The starting design, a 79-residue minibinder, lay against the repair protein RecO from Candidatus Yanofskybacteria. All structures and binding outcomes here were computed, and none was tested experimentally.

Target sequence: MARTKAIIVKKQHTNENDQILTCYTEEFGKITAIAKSVLKRTSLQSMHLDIFNLVDFELIDSKNMPIIASTHTESAFPNLKKSMPAIEAAGYFAREIDQTMFENERDDKMWSFLVKVFTGLDQNASDRTRLNDFFSQNREELIRVSGY

Starting binder: NEVLDFLDFLESFFTNMSEALPLLVEDFAQGKGDIARNLSRRMRREVRRLIERIVRRAYRSGELSDDEYDYLMRRLRRR

The two are predicted to dock like this:
Amino acid sequence: MARTKAIIVKKQHTNENDQILTCYTEEFGKITAIAKSVLKRTSLQSMHLDIFNLVDFELIDSKNMPIIASTHTESAFPNLKKSMPAIEAAGYFAREIDQTMFENERDDKMWSFLVKVFTGLDQNASDRTRLNDFFSQNREELIRVSGY
Amino acid sequence: NEVLDFLDFLESFFTNMSEALPLLVEDFAQGKGDIARNLSRRMRREVRRLIERIVRRAYRSGELSDDEYDYLMRRLRRR
């Protein structure tokens, strides 16, 4: 069983009501992990798995993809989730992670950058000018952190 | 297409966070909000259909009351 911090960027439901999560993790870079429906019977577990949450995962290795055994929320970013422009900005970064990053490539600089981004989107969520400036600066910074 | 990719994100996010649906509907209904900016009339129709689909799913799953559903659908269909 492995532990890692993670930012959840995408969630999909299966036919069996399991959830497939795309995450960027501190220890393993981008991963795809599964939350089994039997583990989501409580509202607390459901709240831990929201898109954009910064969480701490316990993962069980398996042949297909890691299984999420437990989750604890470190930051829910509630101001981000109440601001349409902040949601749009967070969506840009989530889409870049989902569409462009290779799986299973640990990158401490990328991890630190993404934590800063989601934290800053939350902190600036109610100030349109600061949010736009923060977004523009960090969109450019993503290019540098990615190494082109 | 960047607009289509963004709409796919909106569907995913708001399907998984129904309590934020009034935020999405109101932004769309204002016409000058963050979503509606620079949309063609055809694309605006497609975005409205997408949002309607999300609202109906939330209602069928019990996440919206009858009054909330009626309000949101009226906001979507005025424009």

The binder's first helix set Phe9, Phe13 and Phe14 against a hydrophobic patch formed by the target's Ile51, Phe52, Met84 and Ile87. Its second helix and the following loop gathered around target Met84 and Glu88. There, binder Asp34 formed a salt bridge with target Arg128 but sat near the similarly charged Glu88.

## Round 1

Benchmarked against the starting design, the F9R, F13L, D34S variant ranked far lower for predicted binding. It could not be placed reliably. Binder Phe9 and Phe13 had both covered target Phe52 and Ile87, so a charge and a smaller side chain may have suited that patch poorly. Serine also could not keep Asp34's salt bridge.

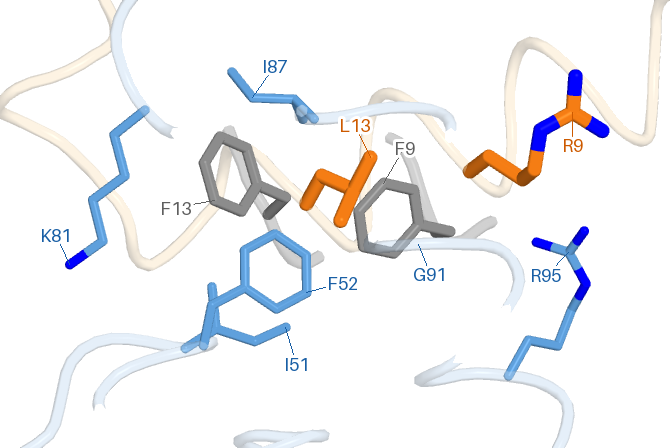
F9R and F13L (old side chains gray, new orange) with target Ile51, Phe52 and Ile87 (blue). Each close-up shows one of several predicted models, with close polar atoms joined by dashes; some don't hold up in repeat predictions, and the text doesn't count them.

## Round 2

S12N probably improves binding, the model indicated. Binder Ser12 had only grazed target Lys11 and Ile51, whereas asparagine hydrogen-bonded to the Lys11 backbone. Its longer amide side chain plausibly reached a strand that serine could not. This became the working design.

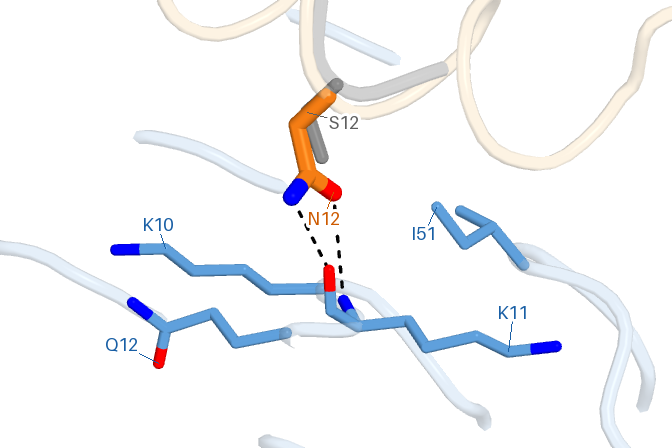
S12N with target Lys10, Lys11, Gln12 and Ile51.

## Round 3

With F14L, L23Q and D27E, the binder was predicted to bind far worse. No dependable pose emerged. All three original residues had touched target Met84, so shrinking one and making another polar may have weakened that hydrophobic cluster.

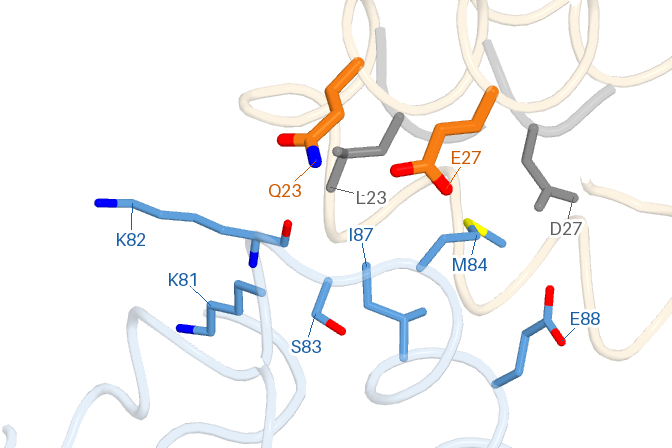
L23Q and D27E, overlaid on the earlier pose, with target Lys82, Met84 and Glu88.

## Round 4

Against the working design, L24K, D34E and I35F ranked far lower for predicted binding. The placement was uncertain. Binder Leu24 and Ile35 had bordered target Met84, where added charge or bulk may have fitted badly, and Glu34 retained the negative charge that had sat near target Glu88.

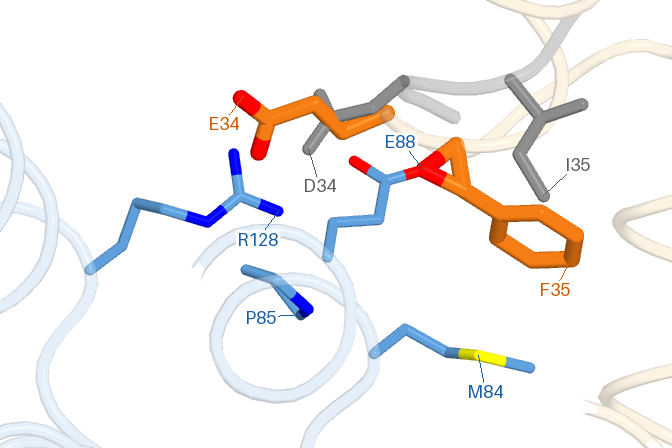
D34E and I35F with target Met84, Glu88 and Arg128.

## Round 5

F6I, E11D and D34F together probably improve binding greatly, according to the prediction. Binder Phe34 gave up the salt bridge to target Arg128, but rested against Glu88 and Phe135 and made a backbone hydrogen bond to Glu88. Replacing a repelled charge with a ring plausibly helped. Binder position 6 moved from target Glu88 to Gly91 and Tyr92, while position 11 made no lasting contact before or after.

Binder Glu2 and Asp5 also gained salt bridges to target Arg139 and Arg95, respectively, and Phe9 left the hydrophobic patch for target Ala94, Arg95 and Asp98. No substitution could be credited alone, and all three entered the working design.

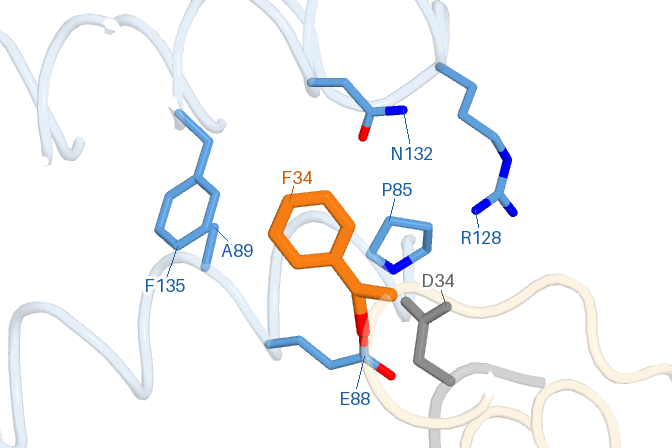
D34F with target Glu88, Arg128 and Phe135.

## Round 6

Given N12D, F13Y and I35Y, the binder was expected to bind far worse. Binder Asp12 lost the bond to the target's Lys11 backbone, perhaps because a carboxylate cannot donate hydrogen bonds as an amide does. Asn16 lost its bond there too. Tyr13 kept phenylalanine's contacts, but Tyr35 exchanged isoleucine's backbone bond and packing with target Glu88 for contact with Phe135.

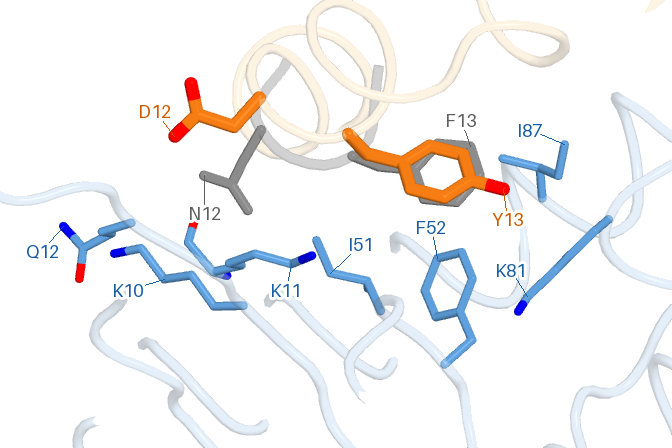
N12D and F13Y with target Lys11, Ile51, Phe52 and Ile87.

## Round 7

The L10A, F13L, F34Y variant ranked far below the working design for predicted binding. Its position could not be established. Binder Leu10 and Phe13 had both contacted target Ile87, so trimming them may have left a gap. The effect of tyrosine's added hydroxyl could not be separated out.

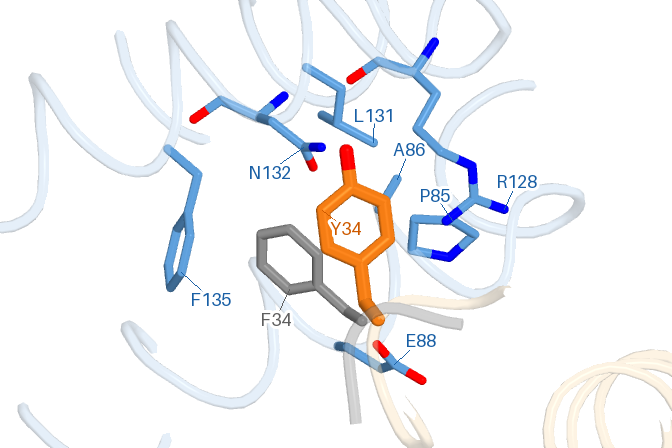
F34Y, overlaid on the earlier pose, with target Glu88, Asn132 and Phe135.

## Round 8

E2D, L10M and L23I probably impair binding severely, the model suggested. It found no convincing arrangement. The shorter Asp2 may have fallen short of target Arg139, while the other substitutions reshaped side chains that had fitted against target Ile87, Gly91 and Lys82.

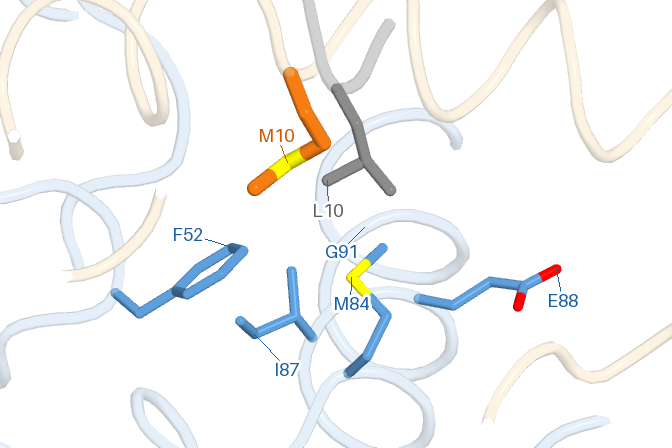
L10M with target Ile87 and Gly91.

## Round 9

With R37T alone, the binder was predicted to bind far worse. Binder Arg37 had been near the positively charged target Arg128, and threonine made no stable contact. Despite removing that apparent repulsion, the change cost binder Ile35 its hold on target Glu88, although Phe14 gained contact with Ile87. Arginine may have supported the loop's shape, but its own contacts did not explain the result.

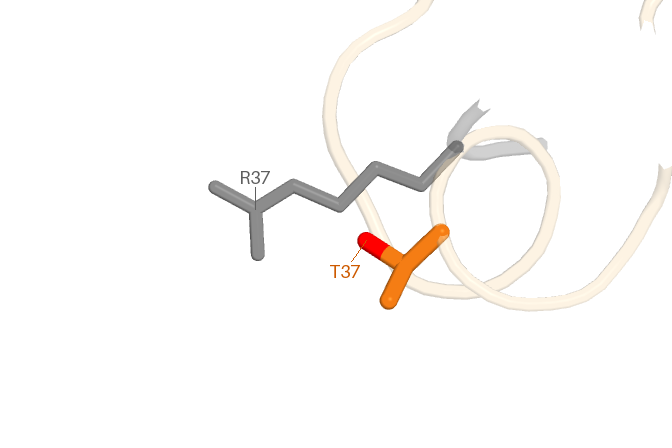
R37T, with the old binder overlaid on the new pose and no target residue close enough to draw.

## Round 10

Compared with the working design, D5N, F13D and N16M ranked far lower for predicted binding. No trustworthy pose resulted. Asp13 put a charge where phenylalanine had met the hydrophobic patch, likely a costly exchange. Asn5 could not preserve the salt bridge to target Arg95, and Met16 lacked the amide of Asn16, which had hydrogen-bonded to target Lys11 and His13.

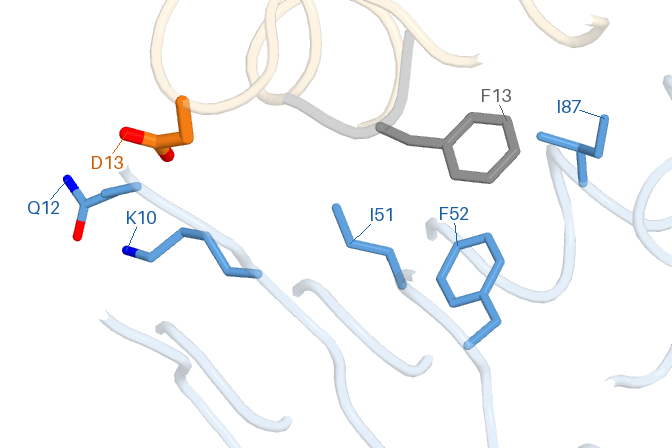
F13D, overlaid on the earlier pose, with target Ile51, Phe52 and Ile87.

## Round 11

F13W, M17R and I35K probably impair binding, by the model's estimate. Binder Trp13 kept the hydrophobic contacts and hydrogen-bonded to target Asp50, with which Arg17 formed a salt bridge. However, Arg17 lay near target Lys81, and Lys35 left Glu88 and approached Arg139, both pairings of like charges. Binder Asn12 also lost its bond to the strand. These costs apparently outweighed the gains.

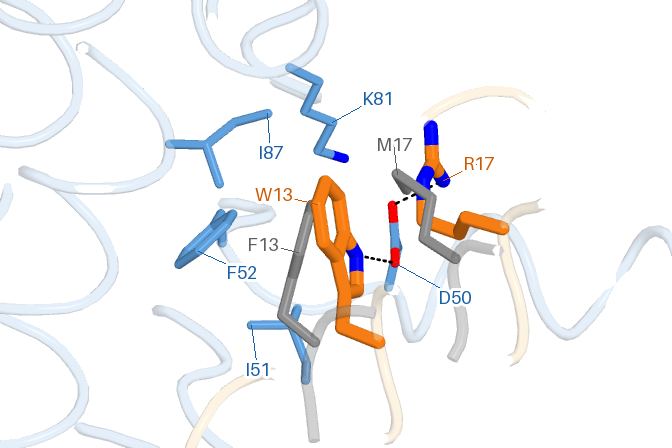
F13W and M17R with target Asp50, Phe52 and Lys81.

## Round 12

Carrying I35M, the binder was expected to bind worse. Binder Ile35 had nestled against target Glu88 and bonded to it through its backbone, while methionine made no lasting contact. The pose shifted: binder Phe9 returned to the hydrophobic patch, and Glu2 lost its salt bridge. Branched isoleucine may have steadied the loop better than flexible methionine.

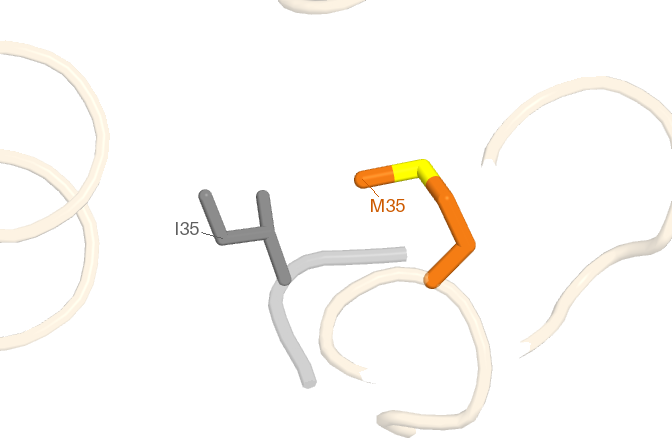
I35M, with the old binder overlaid on the new pose and no target residue within drawing range.

## Round 13

Set beside the working design, D27E, F34D and I35W ranked far lower for predicted binding. The binder sat differently. Its Glu27 left target Met84 and merely brushed Lys82, Asp34 had no steady partner, and Trp35 leaned on Met84. Losing both of the loop's backbone bonds to target Glu88 plausibly contributed.

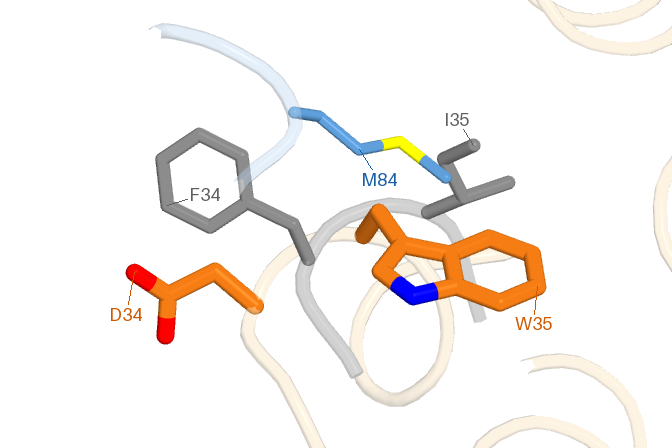
F34D and I35W with target Met84, the old binder overlaid on the new pose.

## Round 14

F9E, M17D and L23D probably weaken binding greatly, the calculation indicated. The binder had no credible placement. Acids replaced hydrophobic side chains throughout, and positions 9 and 17 had adjoined target Asp98 and Asp50, so repulsion may have compounded the lost packing.

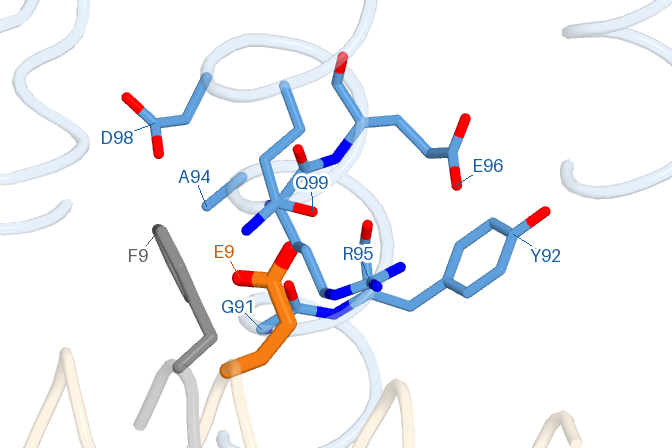
F9E, overlaid on the earlier pose, with target Ala94, Arg95 and Asp98.

## Round 15

With F34L, the binder was predicted to bind worse. Leucine still touched target Glu88 but lost the backbone hydrogen bond and the contact with target Phe135. This isolated change suggested that the ring's reach and shape mattered beyond hydrophobicity alone.

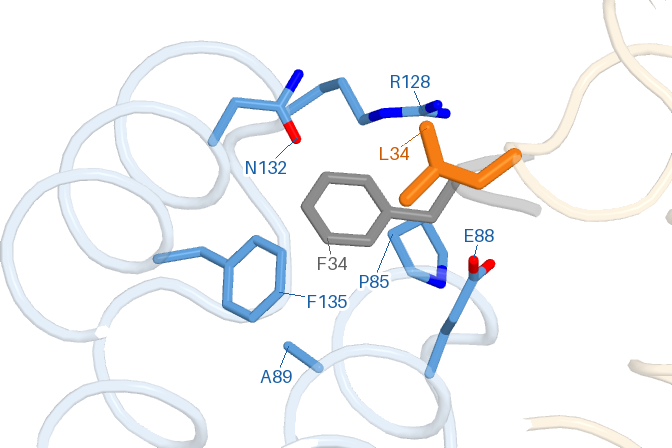
F34L with target Glu88 and Phe135.

## Round 16

The E2D, L24F, I35Y variant ranked far beneath the working design for predicted binding. Its pose remained unresolved. Shortening binder Glu2 may have broken the bridge to target Arg139, while bulky rings replaced Leu24 and Ile35, which had fitted against target Met84 and Glu88.

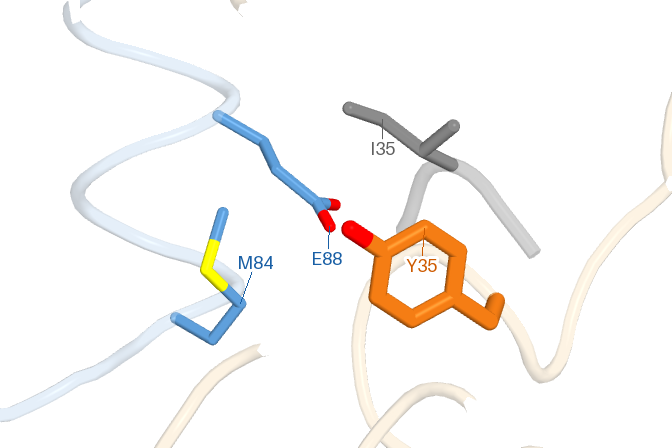
I35Y, overlaid on the earlier pose, with target Met84 and Glu88.

## The final design

The best design overall came from round 5 and carried F6I, E11D, S12N and D34F. It ranked far above the start for predicted binding, with a confidently modelled interface.

Final binder: NEVLDILDFLDNFFTNMSEALPLLVEDFAQGKGFIARNLSRRMRREVRRLIERIVRRAYRSGELSDDEYDYLMRRLRRR

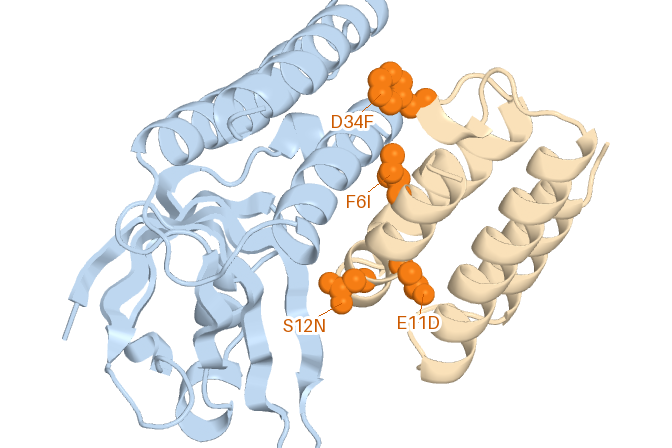
The final complex, with the target pale blue, the binder pale orange and the changed side chains as orange spheres.

The predictions favor hydrophobic binder residues against the target's Ile51, Phe52, Met84 and Ile87, notably Leu10, Phe13, Phe14 and Leu24, with Ile6 beside target Tyr92. They favor amides at binder positions 12 and 16 for the target's Lys11 backbone, and acids at 2 and 5 for its Arg139 and Arg95. Of these, only position 12 was changed alone.

In the binder's loop, single substitutions supported keeping aromatic Phe34 and branched Ile35, both backbone-bonded to target Glu88, along with Arg37 despite its like-charged neighbor. The predictions discourage disturbing that loop and, less certainly, placing charges or smaller side chains against the hydrophobic patch.